The target was a CdiI immunity protein domain-containing protein from Melghirimyces algeriensis. Its binding site spanned a helical surface, the neighbouring strands and the end of the chain. The binder was a nanobody, numbered here sequentially rather than by an antibody scheme.

Target sequence: MTYIMAFYLKCGDVLLGTLYPDDTDFPWIYCQFEPTEHFEEVKPLFDQVCKLTEKDYEDAPDDWETAGRLLDEIHAKCQLIDDHGHQALIGQISGNEASLRLYT

Starting nanobody: EVQLQASGGGLVQAGGSLRLSCAASRSLSSLYTVGWYRQAPGKQRELVASIIGAGFINYPDSVKGRFAISRDNAENTVYLQMNSLKPEDTAVYYCNTEDLKGREFWGQGTQVTVSS

Predicted structure:
């Protein structure tokens, strides 16, 4: 499959990985994720977000609050930018899959 | 699963101001986005303002500089300050949230009517 558009996950000038859109549920885009070697530095944060939200909010509200704070930390350190310089918001990353949300 | 109550709408003269409030039934820290949308009769619902993540704020050009979104995590409330109102701002305004899994929740609308 040929990818027409890509999003780049960066921390400062360091490329952490590339997101290739696979499916859309507007305003969410679900992507294949290809990490660089630098992703290992932030991978534990993304893994922990996934783990903290495994249970429904009603069963684990404190875990969801912690996951929200971790996502805030990720968003403060890293940017997700497309080929045209438009920003989007990185969601969850697990294995070779990722989600992102458009600003709309 | 998330209850949202919007209030603060009403009738106002052009050039006036209104402040909308949206109270959420759960912690804003457990929500991924909060925002305001509006829909005028016969038109599609459109984004008015959003806060995404730690504080990324987005406004369309039609309201930029006139409207301000904010949130108060202690009160679980999202606000929309609307200044320099125009008749074109007349619409039903809805607050909206998404949780950390992208599930959307919508409040009931509040009518804003701006007379010339």
């Amino acid at each position: 499959m040929t990818y027409i558009m890509a999003f780049y996950l960066k921390c400062g000038d360091v490329l952490l990985g590339t997101l290739y859109p696979d499916d859309t549920d507007f305003p969410w885009i679900y992507c294949q994720f290809e990490p660089t070697e630098h992703f290992e530095e932030v991978k534990p944060l993304f893994d922990q977000v996934c783990k903290l939200t495994e249970k429904d909010y009603e069963d684990a509200p404190d875990d969801w609050e912690t996951a929200g704070r971790l996502l805030d930390e990720i968003h403060a350190k890293c940017q997700l930018i497309d080929d045209h310089g438009h920003q989007a918001l990185i969601g969850q990353i697990s294995g070779n899959e990722a989600s992102l949300r458009l600003y709309t | 699963e998330v209850q949202l109550q919007a209030s603060g709408g009403g009738l106002v003269q052009a050039g006036g101001s209104l402040r909308l409030s949206c109270a959420a039934s759960r912690s804003l820290s457990s929500l991924y986005t909060v925002g305001w949308y509006r829909q005028a009769p016969g038109k599609q619902r459109e984004l008015v303002a959003s806060i995404i993540g730690a504080g990324f704020i987005n406004y369309p050009d039609s309201v930029k500089g006139r409207f301000a979104i904010s949130r108060d995590n202690a009160e679980n409330t999202v606000y929309l300050q609307m200044n320099s109102l125009k008749p074109e701002d007349t619409a039903v305004y809805y607050c909206n949230t998404e949780d950390l899994k992208g599930r959307e929740f919508w409040g009931q609308g509040t009518q804003v009517t701006v007379s010339s």

At the outset, the binder's CDR1 and CDR3 loops lay against the helical surface around target W64 and reached the strand residues W28 and R101, while CDR2 met target D72, L89 and Y103. All structures and binding changes were computed, not measured in the laboratory.

## Design 1: G53K and E98S

The binder bearing G53K and E98S was predicted to engage the target less tightly than the starting design. In CDR2, K53 gained a salt bridge to target D72. In CDR3, E98 had formed a hydrogen bond to target W28 and a salt bridge to R101; serine hydrogen-bonded to both but carried no charge. The lost ion pair may have outweighed the new one, although neither mutation was tested alone.

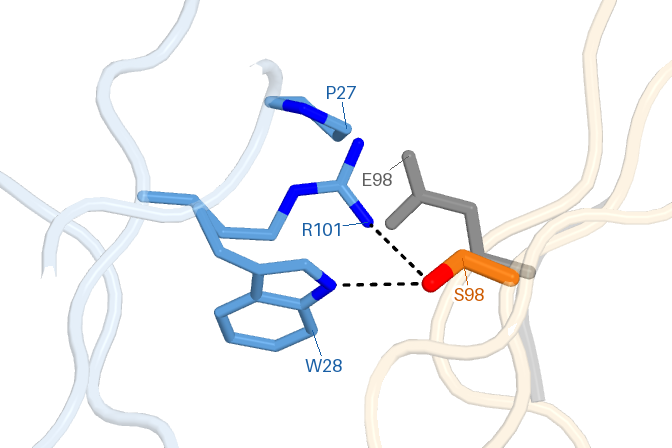
E98S beside target P27, W28 and R101, with the old side chain gray, the new one orange and target residues blue. Only one of the repeated predictions is pictured each time, with dashes for its possible hydrogen bonds; the text counts only contacts that most of the models share.

## Design 2: N58Q

For this binder, N58Q was roughly binding-neutral in the model and was not kept. This CDR2 residue exchanged a hydrogen bond to the backbone of target Y103 for one to that of T104, while resting against Y103, apparently an even trade.

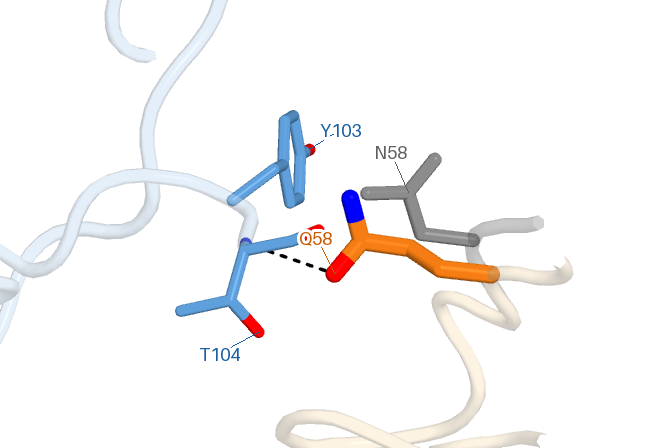
N58Q beside target Y103 and T104.

## Design 3: E98L

The E98L variant's predicted affinity decreased. Leucine lay against target R101 but could neither pair with its charge nor accept a hydrogen bond from W28, and binder T33 also lost touch with R101. Nonpolar contact seemed a poor substitute for the carboxylate.

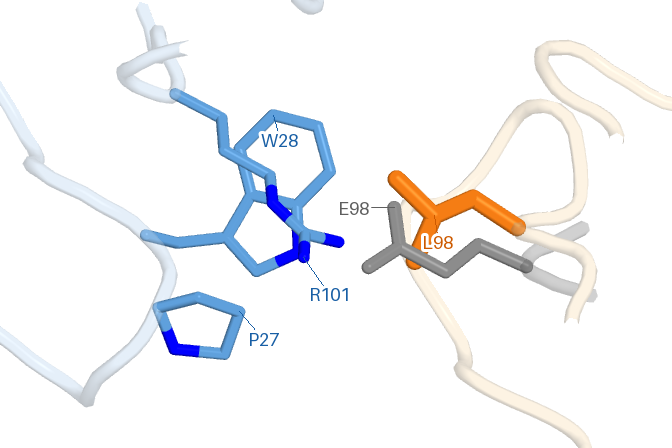
E98L with target P27, W28 and R101.

## Design 4: R26K and G53N

With R26K and G53N, the binder was expected to hold the target less tightly than the running best. In CDR1, lysine rested on target Y57 as arginine had, while N53 added hydrogen bonds to target D72 and the G68 backbone. These contacts did not explain the decline, and neither mutation could be singled out.

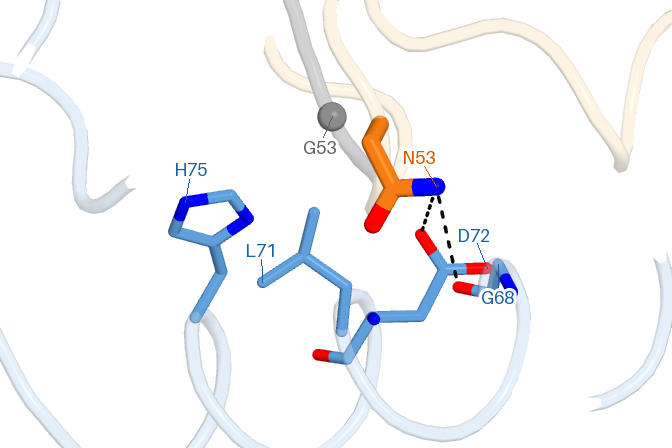
G53N among target G68, L71, D72 and H75.

## Design 5: E98Y

E98Y hindered modelled binding. Tyrosine packed against target W28 and R101, but glutamate's hydrogen bond and salt bridge were gone. Touching the same partners was apparently not enough without the polar bonds.

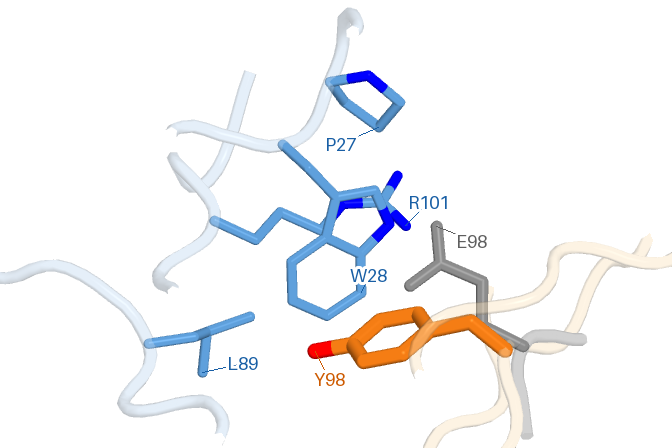
E98Y near target P27, W28, L89 and R101.

## Design 6: K101S

The K101S variant's computed affinity fell sharply. In CDR3, K101 had hydrogen-bonded to the backbone of target T53 and lain against T53 and W64. Serine was probably too short to do both jobs, but the variant could not be placed reliably, so its contacts remained unknown.

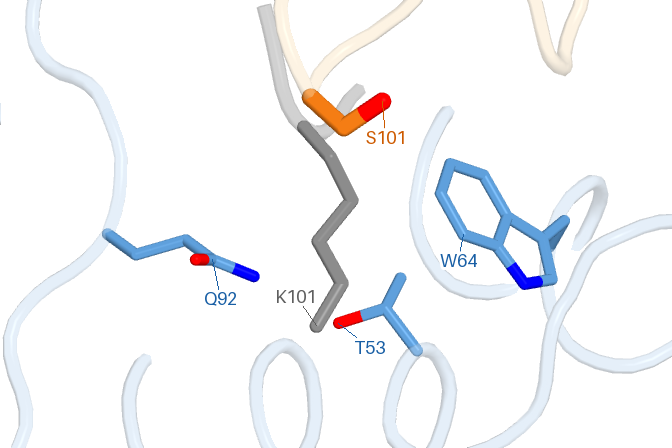
K101S with target T53, W64 and Q92.

## Design 7: S27G

The binder bearing S27G was predicted to engage the target more tightly, and it became the running best. In CDR1, serine had touched and hydrogen-bonded to target E65; glycine bonded to E65 through its backbone. Elsewhere, binder Y32 lost its hydrogen bond to target H75. Glycine's conformational freedom may have let the loop sit more comfortably against the helix.

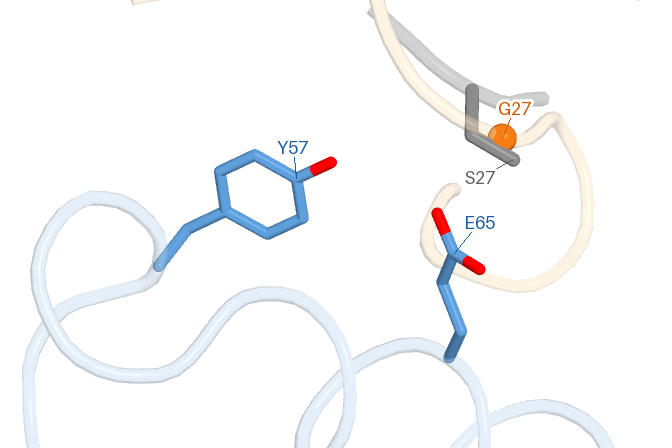
S27G beside target Y57 and E65.

## Design 8: L100G

On the S27G background, L100G severely hindered predicted binding. This CDR3 leucine had covered target W64, A67, G68 and L71, a largely nonpolar helical patch. No dependable pose emerged with glycine, which presumably gave up the benefit of burying that surface.

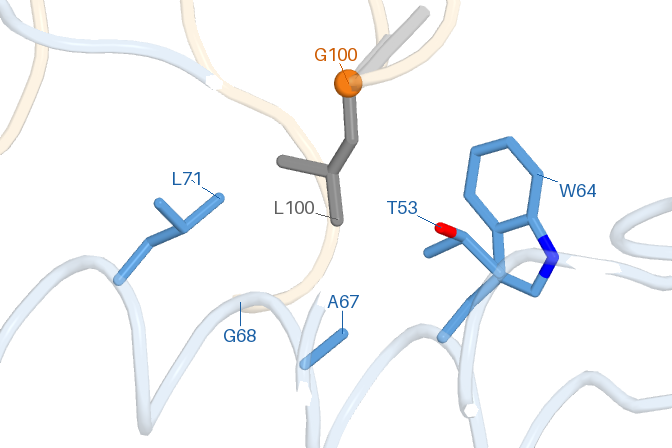
L100G, laid onto the earlier design's pose, with target T53, W64, A67, G68 and L71.

## Design 9: E98K

The E98K variant's modelled affinity decreased steeply. Lysine lost glutamate's bonds and only grazed target F26, P27 and R101, plausibly because its charge now matched the arginine's. Binder Y32 also traded target W28 and L89 for helical contacts, and G27 lost its bond to target E65.

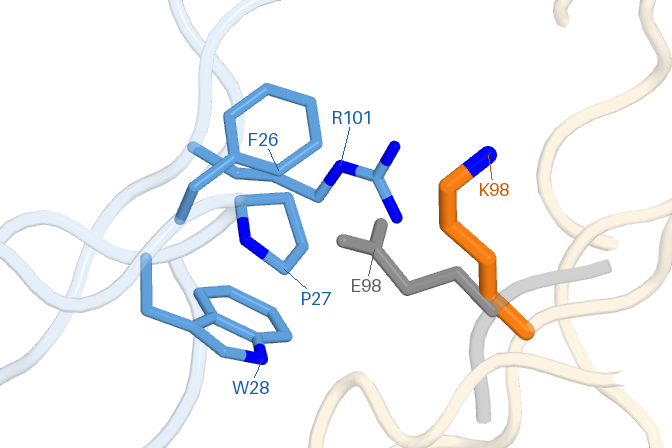
E98K near target F26, P27, W28 and R101.

## Design 10: G27L

The binder carrying G27L was expected to engage the target less tightly than the running best. Leucine made no lasting contact, and the backbone bond to target E65 disappeared, as did binder S30's contact with target W64. A new salt bridge from binder R103 to target E58 apparently did not compensate for a less suitable CDR1 shape.

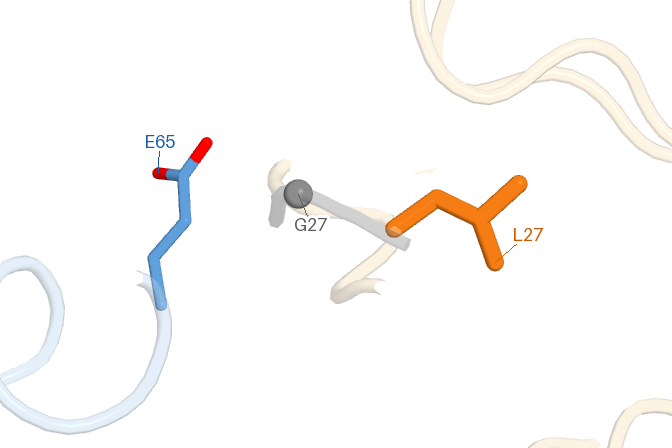
G27L beside target E65.

## Design 11: E98T

E98T greatly hindered computed binding. Threonine is short and neutral, so it could not reproduce glutamate's salt bridge to target R101. The pose was too uncertain to explain why the penalty was so large.

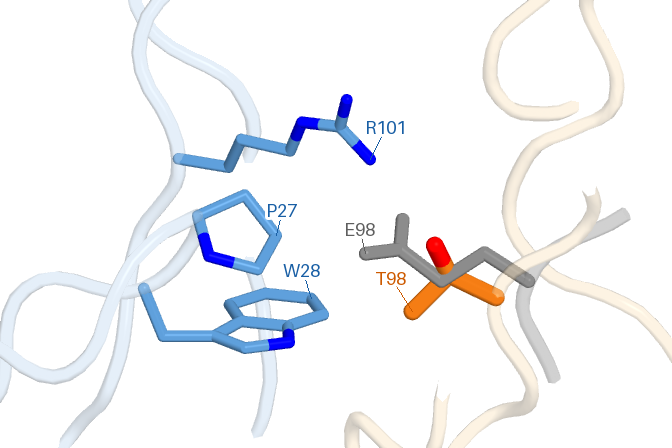
E98T with target P27, W28 and R101.

## Design 12: E98L on the S27G background

Predicted affinity decreased when E98L was added to the running best. Leucine again touched target R101 without the polar bonds, and binder G27 lost its bond to target E65. A new hydrogen bond from the backbone of binder A54 to target D72 seemed insufficient to offset these losses.

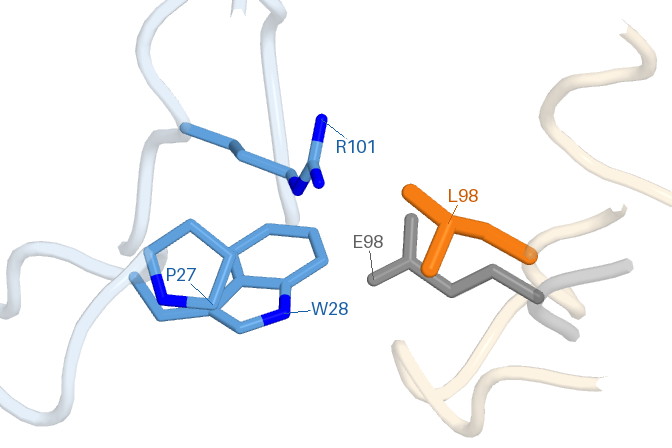
E98L beside target P27, W28 and R101.

## Design 13: F56M

The binder bearing F56M was modelled to engage the target about as tightly as the running best, which stayed in place. At this CDR2 position, methionine lay against target Y103 as phenylalanine had, suggesting that the contact did not require a ring.

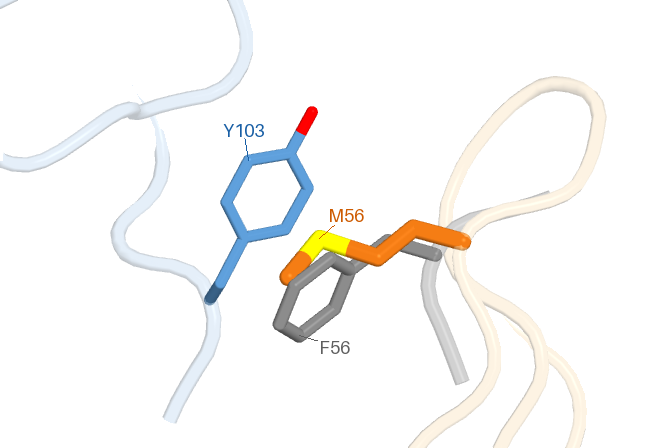
F56M beside target Y103.

## Design 14: E98W

For this binder, E98W strongly hindered predicted binding. Tryptophan leaned on target P27 and R101 but made neither of glutamate's bonds. Its bulk may also have disturbed CDR1, since binder G27, S30 and Y32 lost contacts with target E65, W64 and W28, respectively.

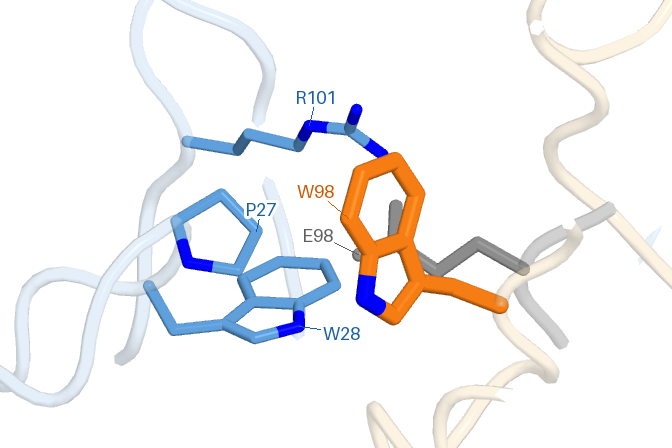
E98W with target P27, W28 and R101.

## Design 15: F56Q

The F56Q variant's computed affinity was essentially maintained, and the mutation was not carried forward. Glutamine preserved the contact with target Y103, so this position appeared to tolerate a polar side chain too.

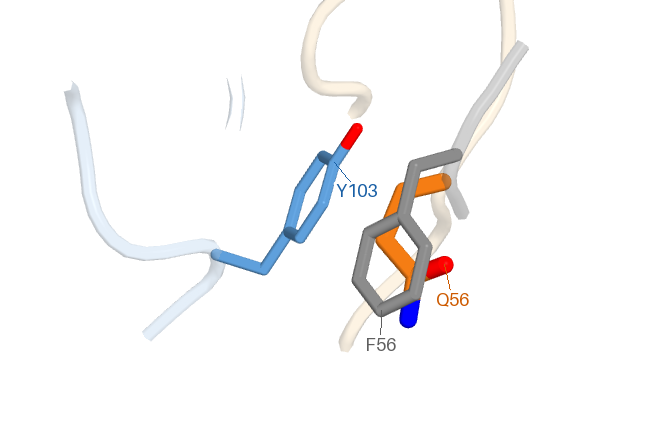
F56Q next to target Y103.

## Design 16: G55R and F56Y

The binder bearing G55R and F56Y was predicted to engage the target more tightly, and both mutations joined S27G in the running best. In CDR2, G55 had made no consistent contact, whereas R55 brushed target D72 and A76; Y56 kept the contact with target Y103. Binder A54 gained contact with target D72, and the G27 backbone bonded to target Y57. A positive charge near D72 may have helped, but neither mutation was isolated.

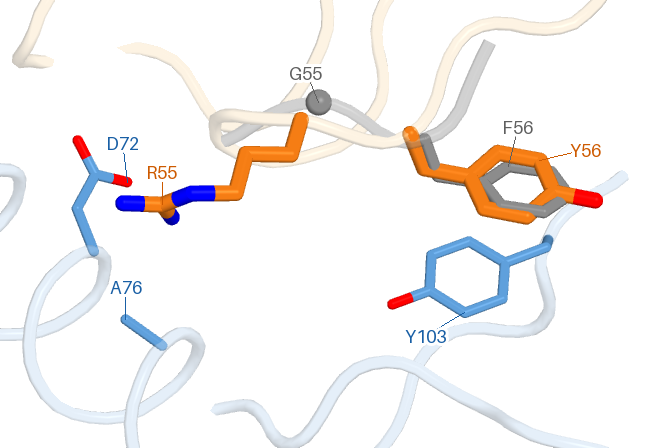
G55R and F56Y with target D72, A76 and Y103.

## Design 17: Y32F

Y32F helped modelled binding and was kept. In the running best, this CDR1 tyrosine had lain against target W28, L71 and L89 without hydrogen-bonding to the target. Phenylalanine retained those contacts and added H75 and R101, although binder G27 lost its bond to target Y57 and T33 its contact with R101. Removing a hydroxyl with no target partner probably made the ring easier to bury.

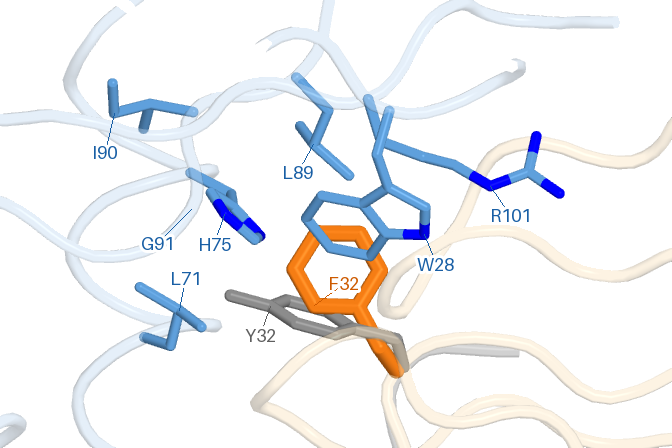
Y32F among target W28, L71, H75, L89, I90, G91 and R101.

## The resulting interface

The best design overall combined S27G, Y32F, G55R and F56Y. Its predicted binding was far better than that of the start, and its interface was modelled with confidence.

Final nanobody: EVQLQASGGGLVQAGGSLRLSCAASRGLSSLFTVGWYRQAPGKQRELVASIIGARYINYPDSVKGRFAISRDNAENTVYLQMNSLKPEDTAVYYCNTEDLKGREFWGQGTQVTVSS

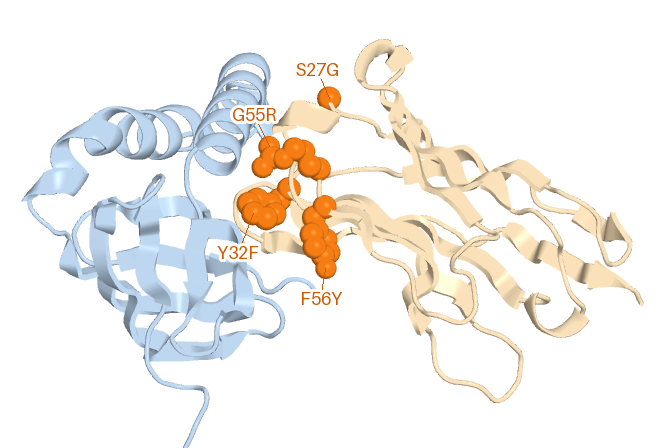
The whole final complex, with the target pale blue, the binder pale orange and the side chains that differ from the start as orange spheres.

The predictions favored a binder anchored by three CDR3 side chains: glutamate at 98 to pair with target R101 and W28, hydrophobic leucine at 100 to cover the patch around target W64, and a long lysine at 101 to reach target T53. In CDR1, they favored glycine at 27, with its backbone bonded to target E65, and phenylalanine at 32, between the target's helix and strands.

CDR2 was more permissive. Several side chains at 56 served against target Y103, and either amide served at 58. The favored pairing was Y56 with R55, which in the final complex hydrogen-bonded to the backbone of target H75.

The predictions argued against trimming binder positions 100 or 101, placing leucine at 27, or replacing E98, where lysine, threonine and tryptophan cost the most. Larger residues at 53 were also disfavored, though only ever tested alongside another mutation. Overall, the predictions favored preserving the charge pair and nonpolar packing of CDR3 while refining the loops around them.